Mutations in a minibinder against glycine cleavage system H protein

The target is glycine cleavage system H protein: MHYDRLFSKDHEWLLSDDSKETATVGISDHAQESLGDIVFIELPDVGTKIAKSEPFGVVESVKAASDLYAMIDGEVTEVNDALAQTPELVNSDPFGAGWMIKVKVADSSQLDDLMTEDEYKTFVAESQND

The starting binder: ENERRAREYADGIATELRQVIARGPMPDEEVLAYFQALMRMVKRGASYANSRQIRQLIAMLKQSARDAGGLPLLRAYILELIAYAESQ

All structures and binding effects described here are computed predictions, and none has been measured.

Q: The binder's Glu8 lies near the like-charged target Asp45, and its Met41 rests against target Phe40 and Glu60. How do Glu8 to Gly and Met41 to Phe together alter recognition?

A: Predicted recognition worsens, and the candidate has no reliable placement. Glycine may loosen the first helix, or phenylalanine may crowd the interface; their effects cannot be separated.

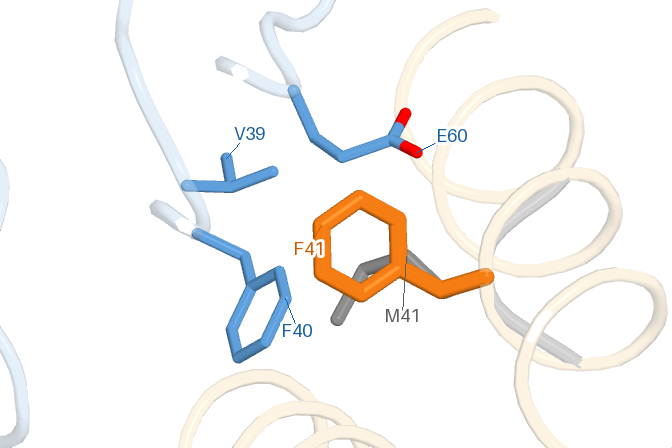
Met41 to Phe, overlaid on the earlier pose near target Val39, Phe40 and Glu60, with the old side chain gray, the new orange and target residues blue. Here and below, any dashes link polar atoms that lie close in one sampled model; some don't hold up in repeat predictions, and the text doesn't count them.

Q: Tyr48, on the binder's second helix, grazes target Glu42. Does Tyr48 to Ser damage the interface?

A: Yes, modelled binding suffers, and the position on the target becomes uncertain. The ring may cover surface that little serine cannot reach.

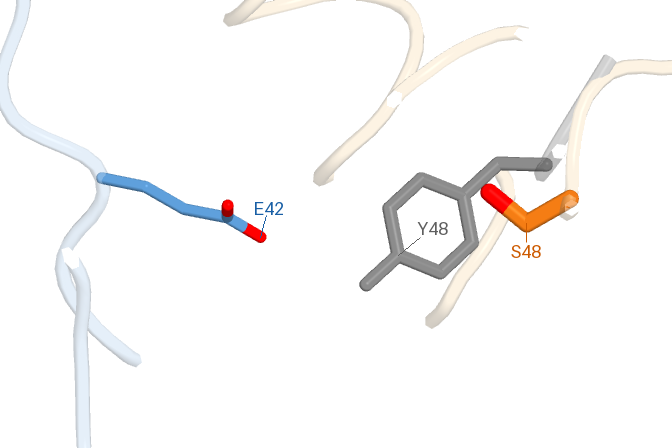
Tyr48 to Ser beside target Glu42.

Q: Thr15, on the binder's first helix, just brushes target Gln85. Is Thr15 to Arg a gain, a loss or a wash?

A: A predicted gain, and this becomes the parent sequence. Arg15 hydrogen-bonds to the target backbone at Val39 and Ala84 and lies against Gln85 and Pro87. Elsewhere, binder Arg44 gains a salt bridge to target Glu60. A better fit to this patch may help, though which contact matters is unclear.

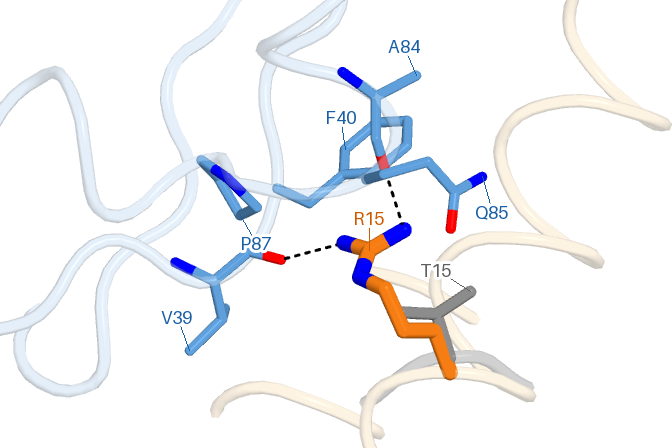
Thr15 to Arg near target Val39, Ala84, Gln85 and Pro87.

Q: Binder Arg15 spans target Val39, Ala84, Gln85 and Pro87. With Arg15 to Leu, does the binder become less sticky?

A: No, it is predicted to be about equally sticky. Leucine touches only Gln85, suggesting that the backbone hydrogen bonds are dispensable, perhaps because leucine costs less to withdraw from water. The parent sequence keeps arginine.

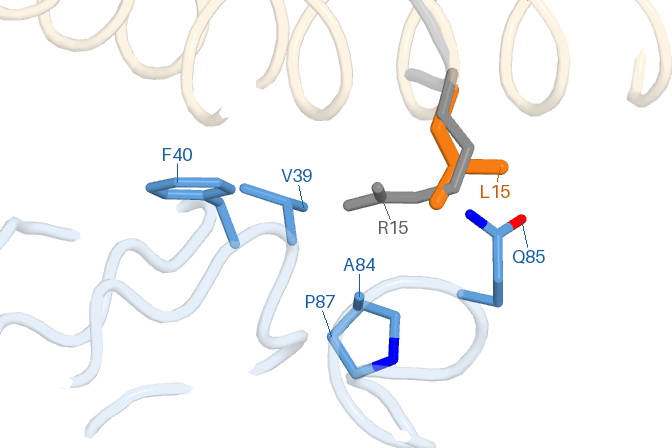
Arg15 to Leu near target Val39, Ala84, Gln85 and Pro87.

Q: Starting from those same arginine contacts, does the binder mutation Arg15 to Met weaken binding?

A: Yes, in the prediction it does. Methionine meets target Gln85 and Pro87 without the hydrogen bonds. Leucine lacks those bonds too, so the contacts do not explain the loss.

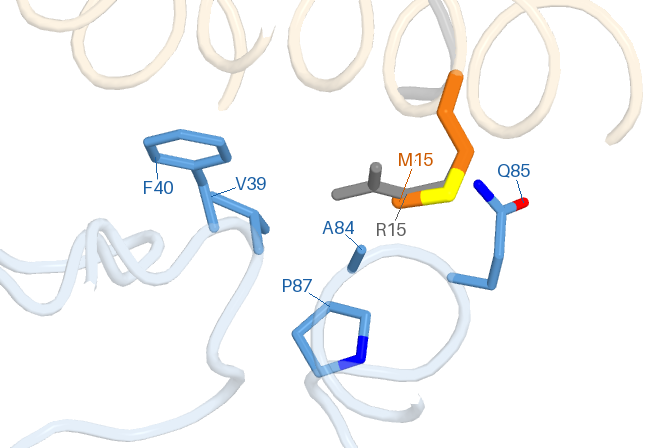
Arg15 to Met near target Val39, Ala84, Gln85 and Pro87.

Q: Glu16, on the binder's first helix, leans against target Val39. Would Glu16 to Asp compromise the hold?

A: Yes, the computed hold is far poorer, with no dependable bound arrangement. Aspartate keeps the charge on a shorter chain, probably offering less nonpolar surface to the valine.

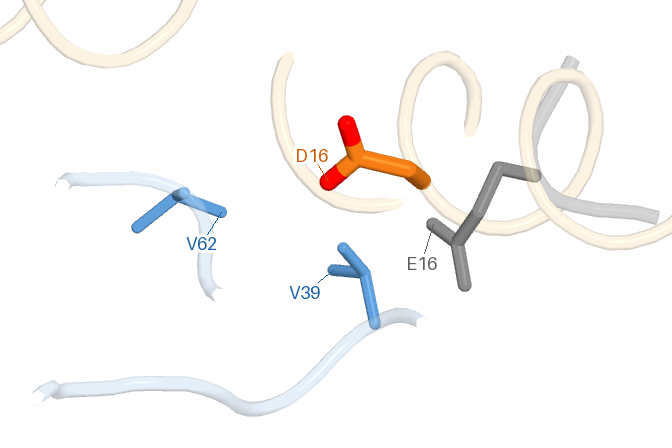
Glu16 to Asp near target Val39 and Val62.

Q: Arg40, on the binder's second helix, forms a salt bridge with target Glu60, hydrogen-bonds to the Ser61 backbone and touches Ala64. How does Arg40 to His alter recognition?

A: Predicted recognition worsens sharply, and the binder cannot be placed with confidence. Histidine is shorter and mostly neutral, so it probably cannot serve both the acid and the backbone.

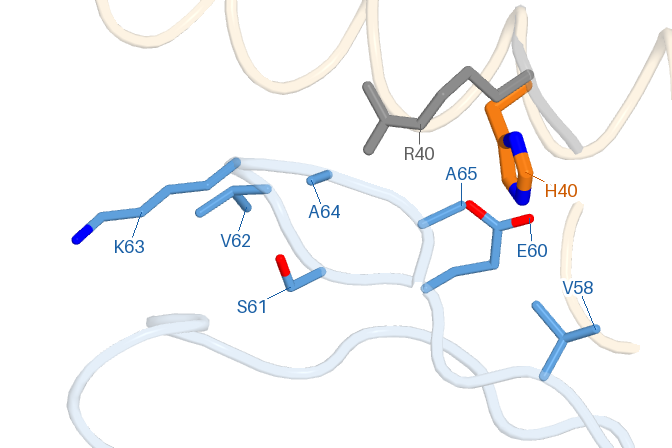
Arg40 to His, overlaid on the earlier pose near target Glu60, Ser61 and Ala64.

Q: Glu1, at the binder's tip, skims target Asp45, while binder Arg40 engages target Glu60, Ser61 and Ala64. Do Glu1 to Asn and Arg40 to Ile damage the interface?

A: Yes, binding is expected to suffer badly, and no clear complex emerges. Isoleucine's inability to form a salt bridge is a plausible cause, though neither mutation is tested alone.

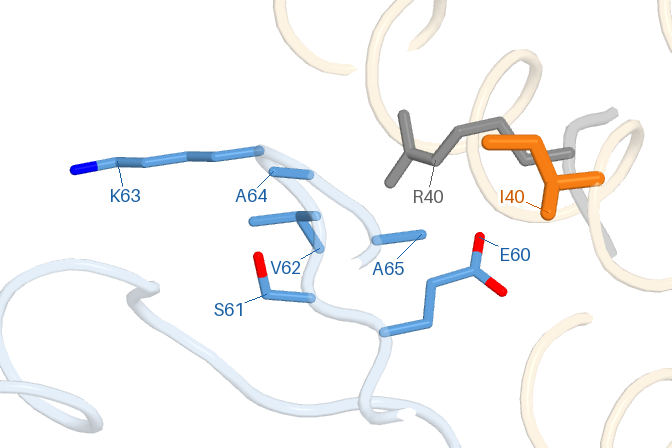
Arg40 to Ile near target Glu60, Ser61 and Ala64.

Q: On the binder's first helix, Arg4 forms a salt bridge with target Asp45, and Glu8 now lightly touches target Phe40. Arg4 to Val with Glu8 to Tyr: gain, loss or wash?

A: A large predicted loss, leaving the placement unresolved. Valine removes the charge pairing and suits helices less well, while tyrosine adds bulk near Phe40. Either could be responsible.

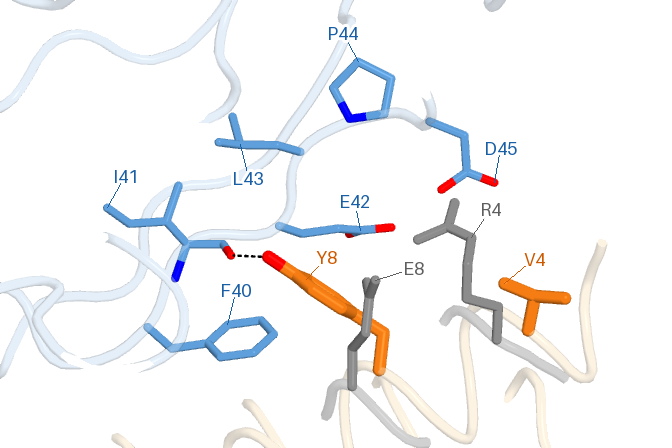
Arg4 to Val and Glu8 to Tyr near target Phe40, Glu42 and Asp45.

Q: Arg44, on the binder's second helix, lies against target Val58 and pairs with Glu60. Does Arg44 to Leu make the binder less sticky?

A: Yes, far less sticky by prediction, with no settled way of docking. Leucine could suit the valine but cannot complement the acid, so nonpolar contact alone seems insufficient.

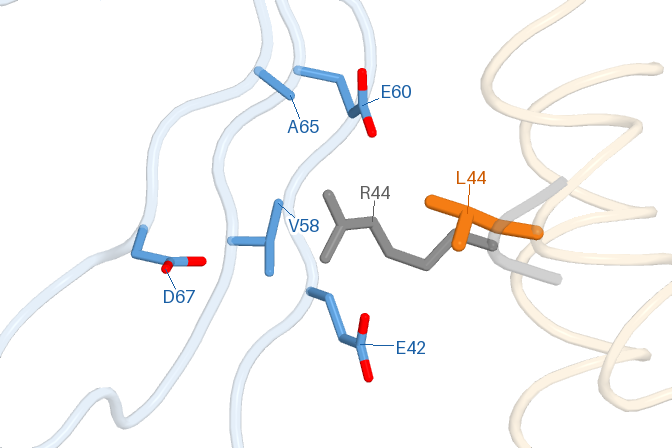
Arg44 to Leu near target Val58 and Glu60.

Q: On the binder's second helix, Ala33 grazes target Val62, and Arg40 holds target Glu60, Ser61 and Ala64. Do Ala33 to Val and Arg40 to Ala weaken binding?

A: Yes, computed binding falls steeply, and the geometry is uncertain. Valine may contribute, but every candidate lacking Arg40 fares much worse, pointing to a need for its reach and charge.

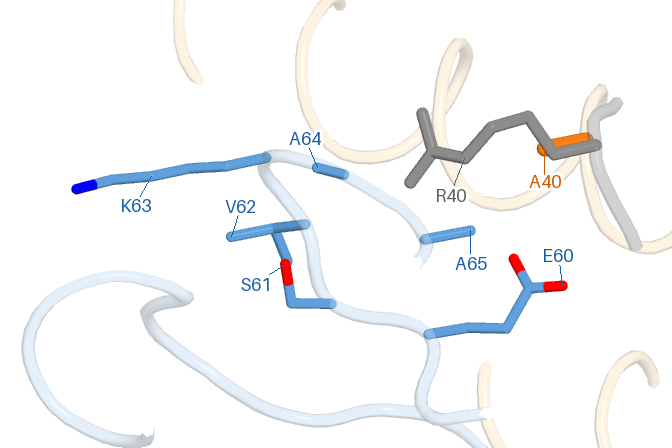
Arg40 to Ala near target Glu60, Ser61 and Ala64.

Q: Would Arg44 to Ala, at the binder position touching target Val58 and Glu60, compromise the hold?

A: Yes, the predicted hold is much weaker, with no trustworthy placement. Small and large nonpolar replacements both do poorly, suggesting that a long, positive side chain matters here.

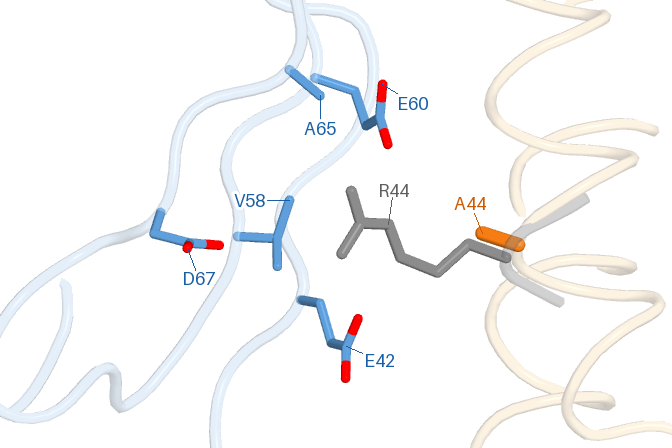
Arg44 to Ala near target Val58 and Glu60.

Q: Binder Glu16 sits against target Val39. How does Glu16 to Leu alter recognition?

A: Predicted recognition improves greatly, and Leu16 joins Arg15 in the parent sequence. Leucine meets the same valine, so the benefit probably comes from matching a nonpolar surface without pulling a charge out of water.

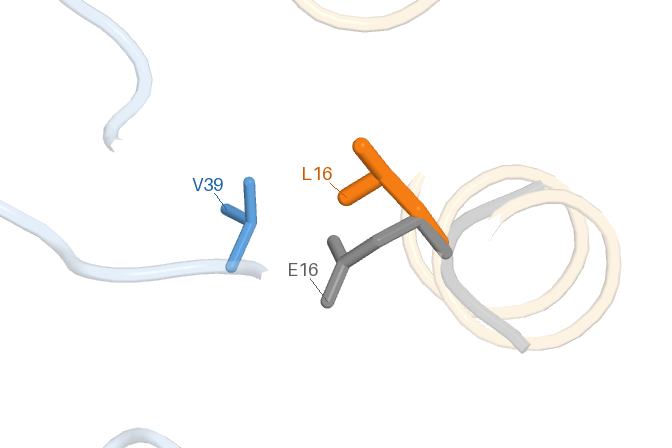
Glu16 to Leu beside target Val39.

Q: Ser51, on the binder's third helix, makes no lasting contact with the target. Does Ser51 to Arg damage the interface?

A: No, modelled binding holds about level. Arginine finds no steady partner either, probably because it is too far away. Serine stays.

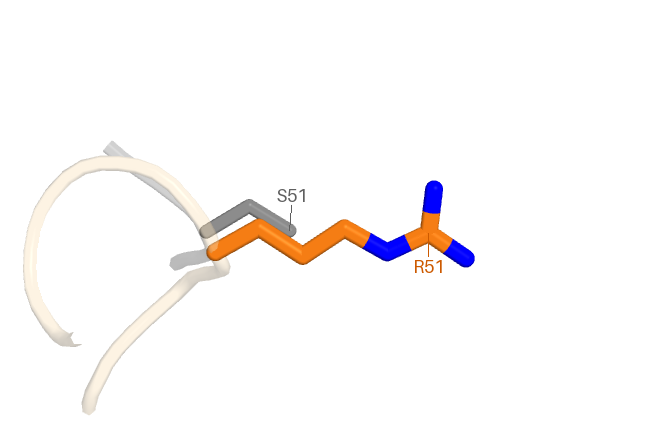
Ser51 to Arg, with no target residue close enough to draw.

Q: Binder Glu1 makes only glancing contact with target Asp45. Is Glu1 to Phe a gain, a loss or a wash?

A: A predicted wash, so it is not carried forward. The ring makes no consistent target contact, and removing the negative charge seems insufficient by itself.

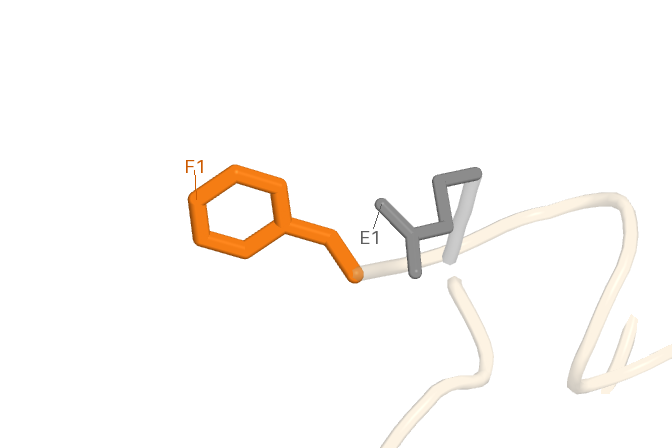
Glu1 to Phe, with the old binder overlaid on the new pose and no target residue close enough to draw.

Q: Binder Arg5 forms a salt bridge with target Glu42, and binder Arg44 rests on target Val58. With Arg5 to Asn and Arg44 to Tyr, does the binder become less sticky?

A: Yes, it is expected to be far less sticky, and no convincing complex appears. Both mutations remove positive charge facing an acidic surface, a likely cause, though their shares are unknown.

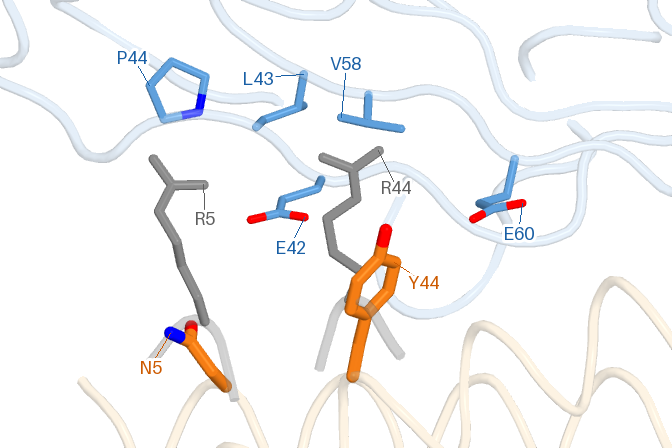
Arg5 to Asn and Arg44 to Tyr near target Glu42, Val58 and Glu60.

Q: Binder Ala33 only just reaches target Val62. Does Ala33 to Gln weaken binding?

A: No, predicted binding looks essentially unaffected. Glutamine touches Val62 just as lightly, suggesting an edge position with room to spare. Alanine stays.

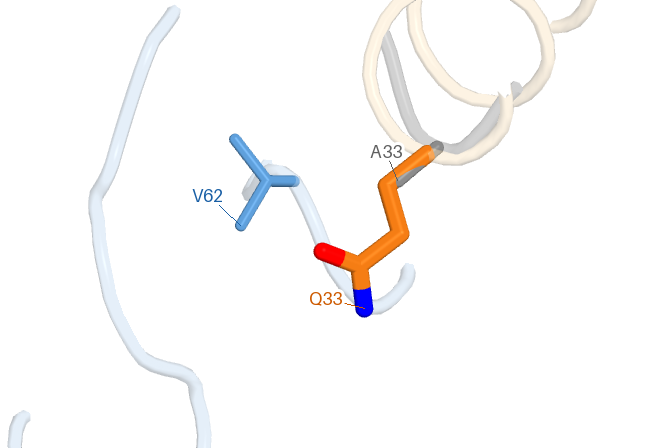
Ala33 to Gln beside target Val62.

Q: Binder Leu16 nestles against target Val39. Would Leu16 to Val compromise the hold?

A: Unlikely; the computed hold stays about the same. The shorter side chain only brushes Val39, so being uncharged and nonpolar may matter more than close packing. The parent sequence keeps leucine.

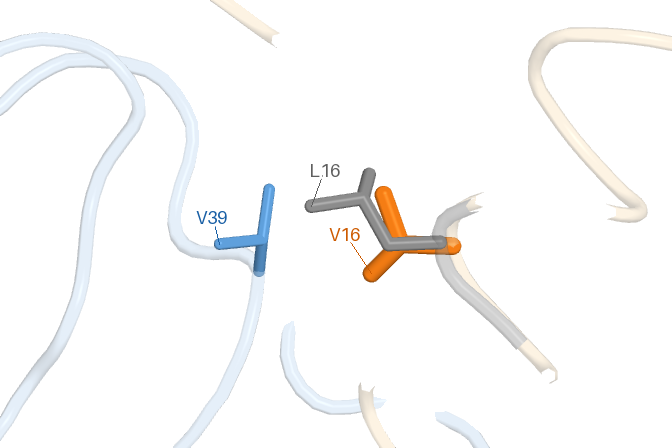
Leu16 to Val beside target Val39.

Q: Binder Glu1 skims target Asp45, and binder Arg5 pairs with target Glu42. How do Glu1 to Ser and Arg5 to Lys alter recognition?

A: Predicted recognition improves, and both mutations are kept. Ser1 hydrogen-bonds through its backbone to Asp45, while Lys5 retains the salt bridge and also lies along Glu42. Binder Arg4 gains a hydrogen bond to the backbone of target Leu43, and binder Glu8 settles against target Phe40. The first helix may sit more snugly, but neither mutation can be credited alone.

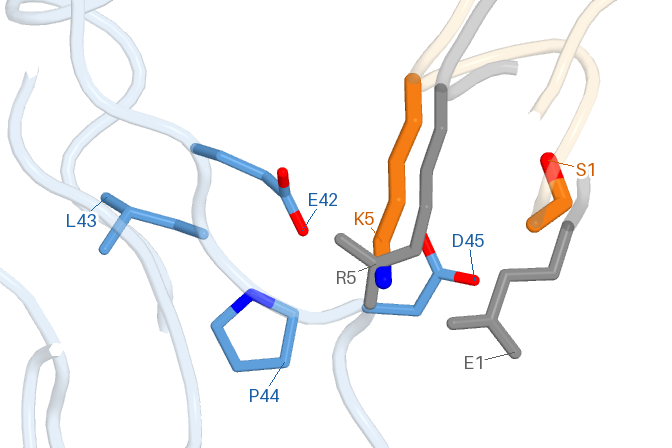
Glu1 to Ser and Arg5 to Lys near target Glu42, Leu43 and Asp45.

The best design combines Glu1 to Ser, Arg5 to Lys, Thr15 to Arg and Glu16 to Leu, and is predicted to bind far better than the start: SNERKAREYADGIARLLRQVIARGPMPDEEVLAYFQALMRMVKRGASYANSRQIRQLIAMLKQSARDAGGLPLLRAYILELIAYAESQ

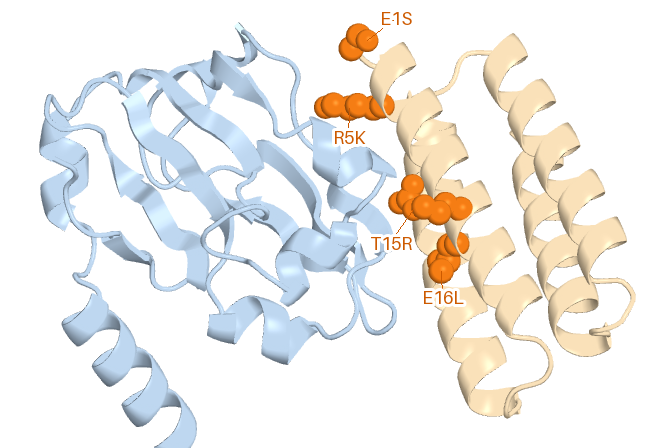
The final complex, with the target pale blue, the binder pale orange and side chains that differ from the start as orange spheres.

The predictions favor long, positive side chains facing this target's acids: binder Arg4 at Asp45, Lys5 at Glu42, and Arg40 and Arg44 at Glu60. The evidence is clearest for Arg40 and Arg44. Beside target Val39, they favor a nonpolar residue such as leucine or valine at binder position 16, while position 15 accepts arginine or leucine. Binder Tyr9, Met41 and Tyr48 add broad contact around target Phe40 and Glu42, although only Tyr48 is tested alone.

The predictions argue against an acid at binder position 16, threonine or methionine at 15, serine at 48, and stripping positive charge from the interface. Larger side chains at the margins, as tried singly at binder positions 1, 33 and 51, bring no predicted benefit.